# Substitutions in a minibinder against ferrous iron transport protein A

The target was bacterial ferrous iron transport protein A. Its site centred on a loop, largely nonpolar, and the neighbouring strands.

Target sequence: MSRSLADLVPGESGLILTIAGDDAIATRILEMGLTPGARVAFVRTAPLGDPLEVEVRGYRLSLRRQDATRVLLDASSGTPPSASGKSNASP

Starting 87-residue binder: PSIEERRRRLMELIEEFLREAFDEDFARKMREKLEAIEDPEKRLNLMKAYLRSLLDRGRGSPPGFGYEKLVENIEARFREIEAEEQQ

The two are predicted to dock like this:
Amino acid sequence: MSRSLADLVPGESGLILTIAGDDAIATRILEMGLTPGARVAFVRTAPLGDPLEVEVRGYRLSLRRQDATRVLLDASSGTPPSASGKSNASP
Amino acid sequence: PSIEERRRRLMELIEEFLREAFDEDFARKMREKLEAIEDPEKRLNLMKAYLRSLLDRGRGSPPGFGYEKLVENIEARFREIEAEEQQ
Repeated sequence: MSRSLADLVPGESGLILTIAGDDAIATRILEMGLTPGARVAFVRTAPLGDPLEVEVRGYRLSLRRQDATRVLLDASSGTPPSASGKSNASP
Repeated sequence: PSIEERRRRLMELIEEFLREAFDEDFARKMREKLEAIEDPEKRLNLMKAYLRSLLDRGRGSPPGFGYEKLVENIEARFREIEAEEQQ
């Protein structure tokens, strides 16, 4: 099923598919730059596990875990933190 | 100042930060988690680590998100508590 930003592990990223809901919280999430089509990375959690720190559009944000569950990701878009970028580009 | 007095002052700063950056319900939820820690010394140390984490995140926020004054105010008061601890 759908993954949310809250389901990522530190260093993992994903493409935002949509924001769940149509209320003031959803509007605030969109205003922070967490919008469909943007790539968001999970950076770390605060002690106690909340809030989360994420990176999107080149800047860092803190958001509550409950708000992160609203940020639905493309299930096939995850990028593990250990990706080195060392790839064979040979045809 | 006693451990309990420092705990109370730190809790006020944490709650104020969380209330302003998020909302009252979240501030209450996190206060309850901190208060559930039975060991006073471990609780105090975790509260300091938590507040420092919140301030670090506030400083990393983009300009115009409105956290600059909140971080400045809370950090100054936190430094006062820490300075008293070293006296």

The structures here were computed, as were the binding outcomes drawn from them; nothing was measured.

At the start, binder helices 2 and 3 met the target loop from Ala46 to Pro51, helix 1 reached target Ser62 to Arg64, and a binder loop lay against target Met32, Tyr59 and Leu61.

## Design 1: Ser61His

Ser61His was predicted to be an improvement, and became the running best. In the binder's loop, serine had only grazed target Arg60, while histidine grazed target Leu61 as well. Its longer reach may have helped, though such light contacts explain little.

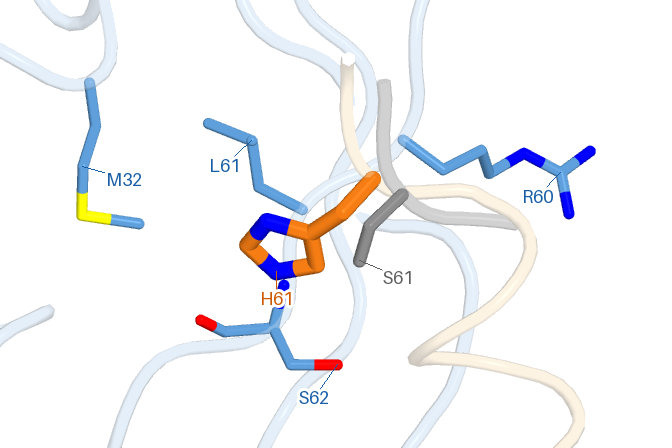
Ser61His near target Met32, Arg60, Leu61 and Ser62, with the old side chain gray, the new one orange and target residues blue. The close-ups each come from a single predicted structure, whose polar contacts are dashed; the text follows the consensus of the predictions, so the two can differ.

## Design 2: Phe26Met and Tyr50His

With Phe26Met and Tyr50His, the modelled interaction was strongly disfavoured. Binder Phe26, in helix 2, had rested against target Asp50, Pro51 and Arg64. Binder Tyr50, in helix 3, had covered target Ala46, Pro47, Leu48 and Pro51 and hydrogen-bonded to the Asp50 backbone. The variant could not be placed reliably, and neither substitution could be blamed alone.

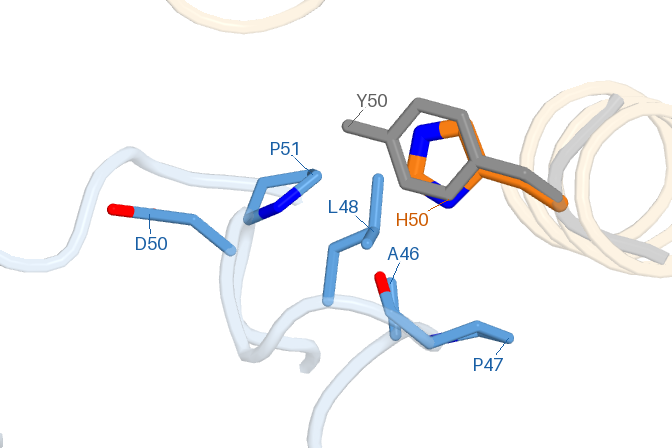
Tyr50His overlaid on the earlier pose, beside target Ala46, Pro47, Leu48, Asp50 and Pro51.

## Design 3: Gly60Ser

For Gly60Ser, the computed binding verdict was very unfavourable. The glycine, ending binder helix 3, had only brushed target Tyr59 and Arg60, and the variant's placement was uncertain. Contacts did not explain the loss; glycine may have allowed a backbone shape that serine resists.

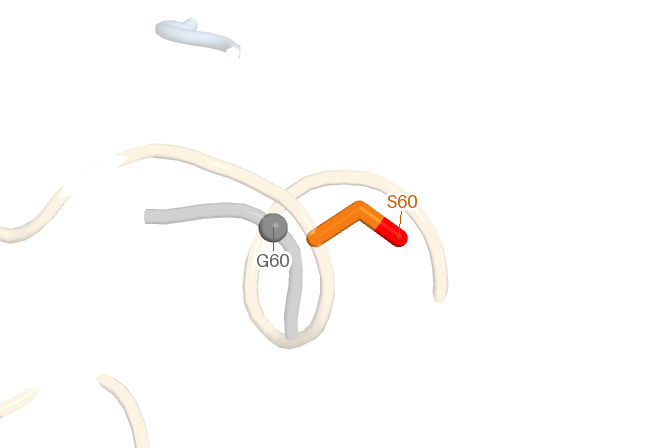
Gly60Ser overlaid on the earlier pose, with no target residue close enough to draw.

## Design 4: Phe26Trp

Computationally, the binder carrying Phe26Trp bound far less favourably than the running best. Tryptophan still met target Asp50, Pro51 and Arg64, but binder Asp56 lost its salt bridge to target Arg44. The larger ring may have shifted the binder.

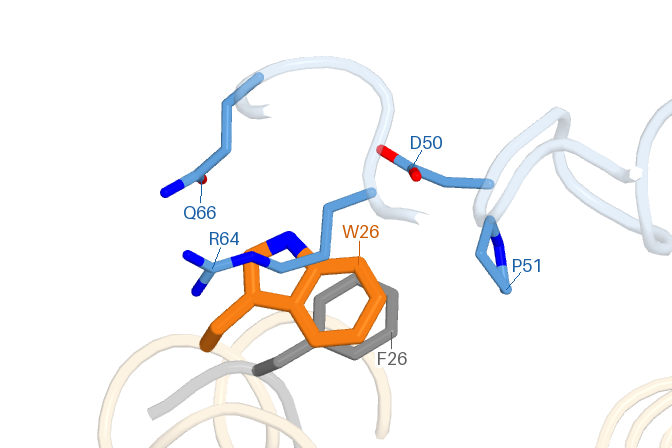
Phe26Trp beside target Asp50, Pro51, Arg64 and Gln66.

## Design 5: Phe26Tyr and Tyr50Lys

After Phe26Tyr and Tyr50Lys, the complex was expected to form far less readily, and no dependable arrangement emerged. One ring facing the target loop gained a hydroxyl, and the other gave way to a flexible, charged chain. Either could have disturbed packing around target Pro51.

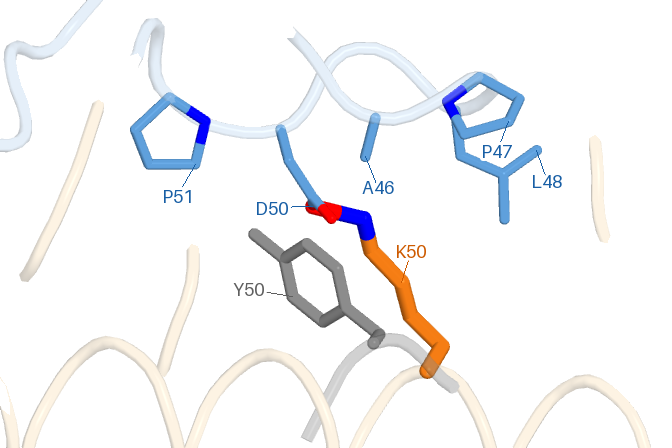
Tyr50Lys beside target Ala46, Pro47, Leu48, Asp50 and Pro51.

## Design 6: Tyr50Trp and His61Tyr

Tyr50Trp with His61Tyr was predicted to be a large setback, with the new contacts unresolved. Both side chains grew, and tryptophan lacks tyrosine's hydroxyl, so crowding or a lost hydrogen bond to target Asp50 was plausible.

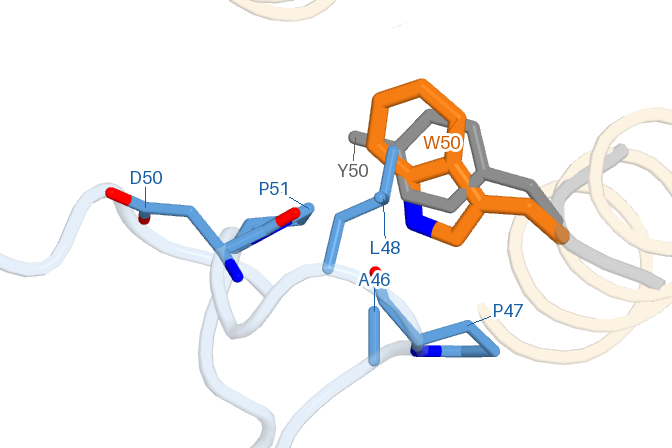
Tyr50Trp overlaid on the earlier pose, beside target Ala46, Pro47, Leu48, Asp50 and Pro51.

## Design 7: Pro62Met

Under Pro62Met, the modelled interaction was heavily disfavoured. This binder loop proline had leaned on target Tyr59 and Leu61, whereas the variant had no convincing placement. Proline's rigidity may have mattered in this version of the binder.

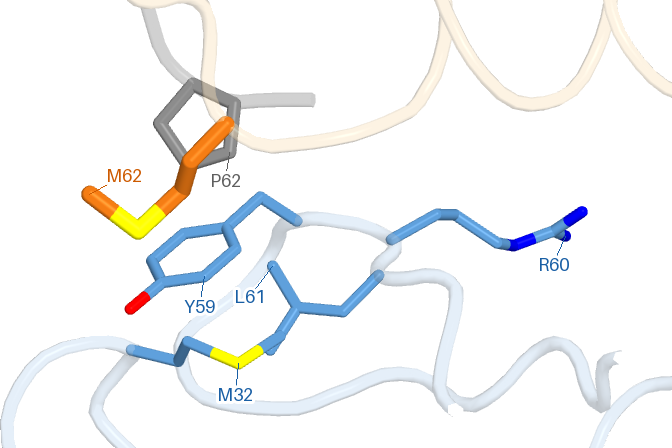
Pro62Met overlaid on the earlier pose, near target Met32, Tyr59, Arg60 and Leu61.

## Design 8: Asp23Pro and Lys33Glu

For Asp23Pro with Lys33Glu, the predicted verdict was very unfavourable, and the binding geometry was unclear. Asp23, in a binder loop, had formed a salt bridge with target Arg64, while Lys33 in binder helix 2 had skimmed target Leu48. Proline cannot form that bridge, although the charge reversal may also have contributed.

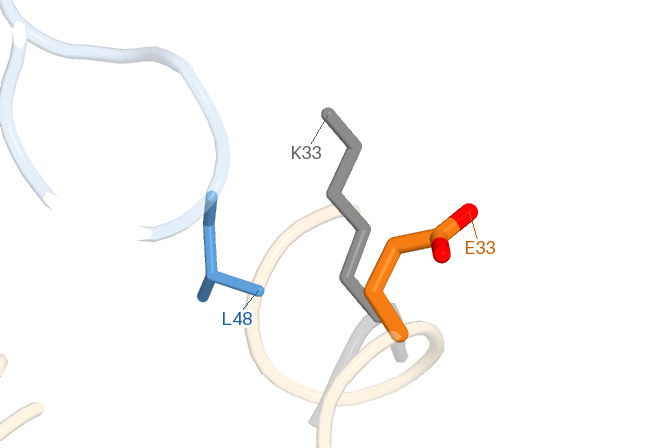
Lys33Glu overlaid on the earlier pose, near target Leu48.

## Design 9: Phe26Lys and Arg57Met

In the computation, the binder with Phe26Lys and Arg57Met bound far worse than the running best and found no reliable position. Arg57, in binder helix 3, had paired with target Glu53 at the start, but in the running best only grazed target Ser62. Lysine replaced a ring with a positive charge near target Arg64, a possible source of repulsion.

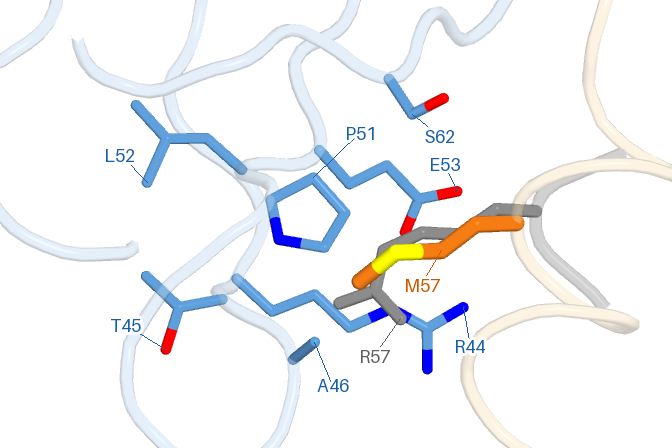
Arg57Met near target Arg44, Thr45, Ala46, Glu53 and Ser62.

## Design 10: Tyr50Arg

With Tyr50Arg, the complex was expected to form much less readily. Its structure was uncertain, but this single substitution suggested that a charged chain was a poor replacement for the ring spanning the target loop.

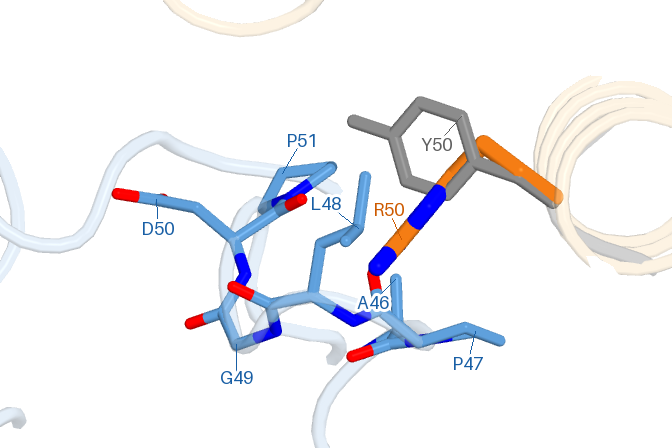
Tyr50Arg overlaid on the earlier pose, beside target Ala46 through Pro51.

## Design 11: Asp23Ile

Asp23Ile was a large predicted setback and gave no trustworthy placement. Nonpolar isoleucine cannot pair with target Arg64, so the salt bridge probably mattered, though aspartate may also have shaped the binder's loop.

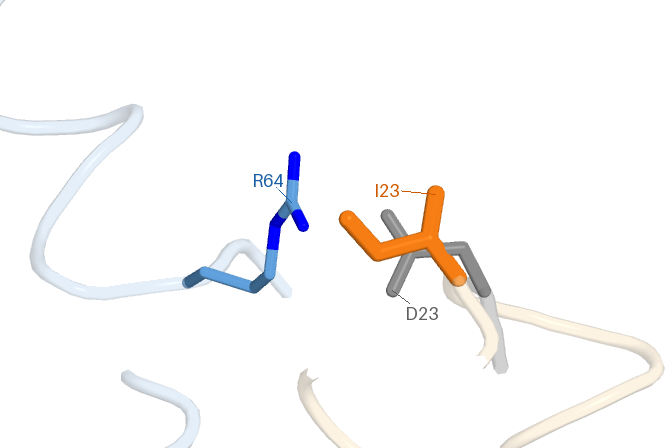
Asp23Ile overlaid on the earlier pose, beside target Arg64.

## Design 12: Phe22Tyr and Arg57Met

Under Phe22Tyr and Arg57Met, the modelled interaction was strongly favoured, and both joined Ser61His in the running best. Phe22, in binder helix 1, had touched target Pro51, Ser62, Leu63 and Arg64. Tyrosine hydrogen-bonded to that serine and kept the other contacts.

Where arginine had merely brushed target Ser62, binder Met57 settled against target Arg44, Thr45, Ala46, Glu53 and Ser62, perhaps because a neutral chain sits more easily beside Arg44. Binder His61 also gained packing against target Ser62. Neither substitution was tested alone, so the credit could not be divided.

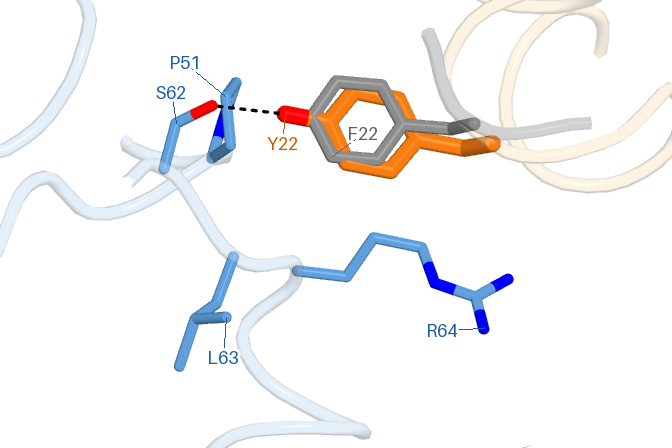
Phe22Tyr beside target Pro51, Ser62, Leu63 and Arg64.

## Design 13: Phe26Asp and Ser53Val

For Phe26Asp with Ser53Val, the computed verdict against the new running best was unfavourable. Aspartate traded ring packing for a salt bridge to target Arg64, but sat near the like charge of target Asp50. Valine, in binder helix 3, kept serine's contact with target Pro47 and added Ala46.

Binder Lys33 gained a hydrogen bond to the target Leu48 backbone, while binder Met30 and Tyr50 lost contact with target Asp50 and Leu48, respectively. Repulsion and lost packing may have outweighed the gains.

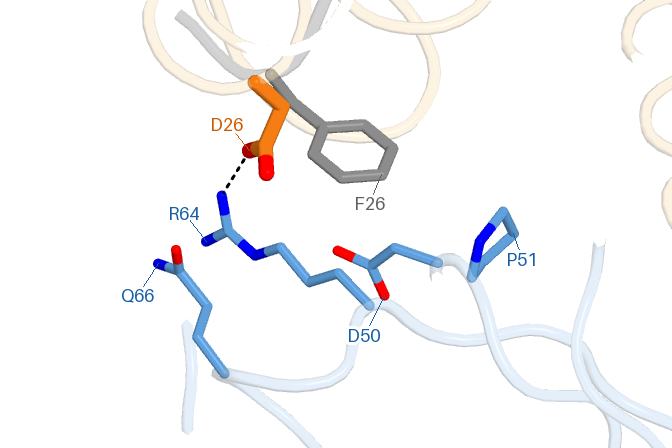
Phe26Asp beside target Asp50, Pro51, Arg64 and Gln66.

## Design 14: Phe26Leu and Met30Tyr

Computationally, the binder carrying Phe26Leu and Met30Tyr bound less favourably than the running best. Leucine still met target Asp50 and Arg64. Tyrosine, in binder helix 2, kept methionine's contacts with target Leu48 and Asp50 and hydrogen-bonded to the latter, while binder Asp23 gained packing against target Arg64. These contacts did not explain the decline.

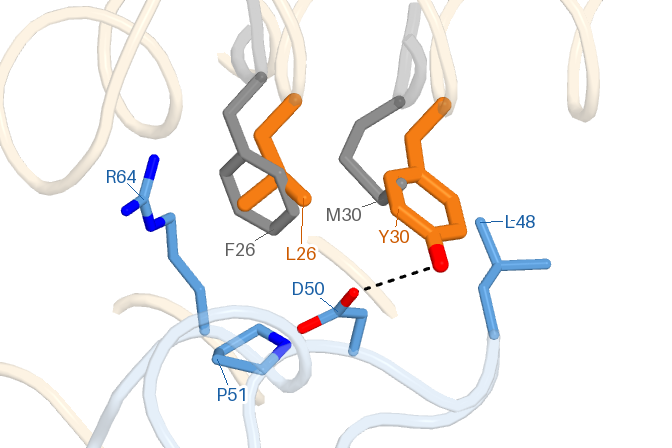
Met30Tyr and Phe26Leu beside target Leu48, Asp50, Pro51 and Arg64.

## Design 15: Pro62Met

With Pro62Met, the complex was now expected to form about as readily, and the running best kept its proline. That residue had touched target Tyr59; methionine added target Leu61 and a backbone-to-backbone hydrogen bond with target Arg60, while binder Leu46 lost contact with target Leu48. Binder Tyr22 and Met57 may have made this previously costly substitution tolerable.

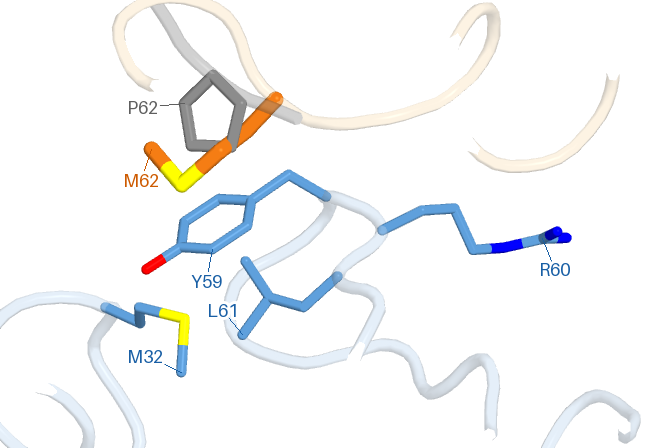
Pro62Met near target Met32, Tyr59, Arg60 and Leu61.

## Design 16: Tyr22Glu

Tyr22Glu was predicted to be a setback. Glutamate lay against target Arg64 and formed a salt bridge with it, but gave up target Pro51, Leu63 and the Ser62 hydrogen bond. Binder Met30 also lost contact with target Asp50. The charge pair apparently could not replace the ring's broader fit.

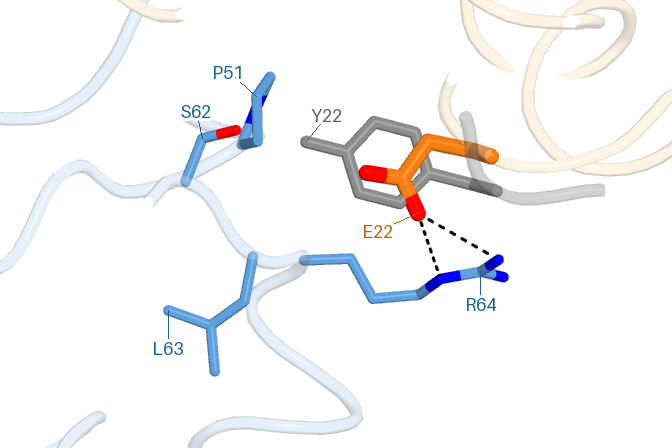
Tyr22Glu beside target Pro51, Ser62, Leu63 and Arg64.

## The overall best: Phe22Tyr, Arg57Met and Ser61His

Design 12 ranked highest, far above the start, with a confidently predicted interface.

Its sequence: PSIEERRRRLMELIEEFLREAYDEDFARKMREKLEAIEDPEKRLNLMKAYLRSLLDMGRGHPPGFGYEKLVENIEARFREIEAEEQQ

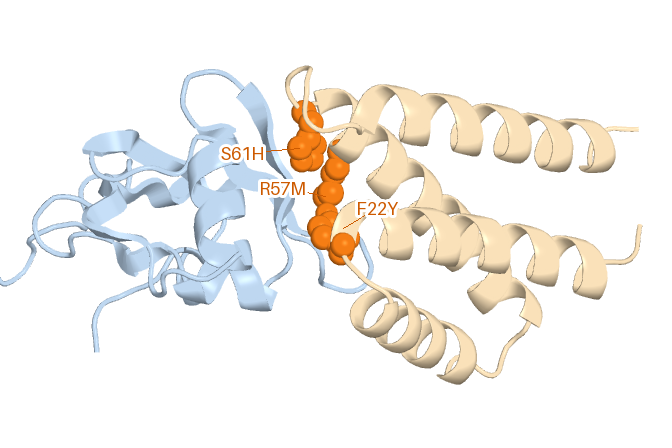
The final complex, with the target pale blue, the binder pale orange, and binder Tyr22, Met57 and His61 as orange spheres.

## What the predictions favoured

The predictions favoured aromatic binder residues around the target loop and Arg64: Tyr50 and Tyr22, each combining packing with a hydrogen bond, and Phe26. They also favoured an acidic Asp23 facing target Arg64, neutral Met57 beside target Arg44 when accompanied by binder Tyr22, and His61 along target Leu61 and Ser62. Nonpolar binder Met30, Leu34 and Leu46 surrounded target Leu48.

They argued against replacing binder Asp23, Phe26, Tyr50 or Gly60, since every design that did so fared worse, including a single substitution at each. Binder Pro62 was the safer choice, although its importance depended on the background. Designs that traded an aromatic ring for a salt bridge to target Arg64 were predicted to bind less well.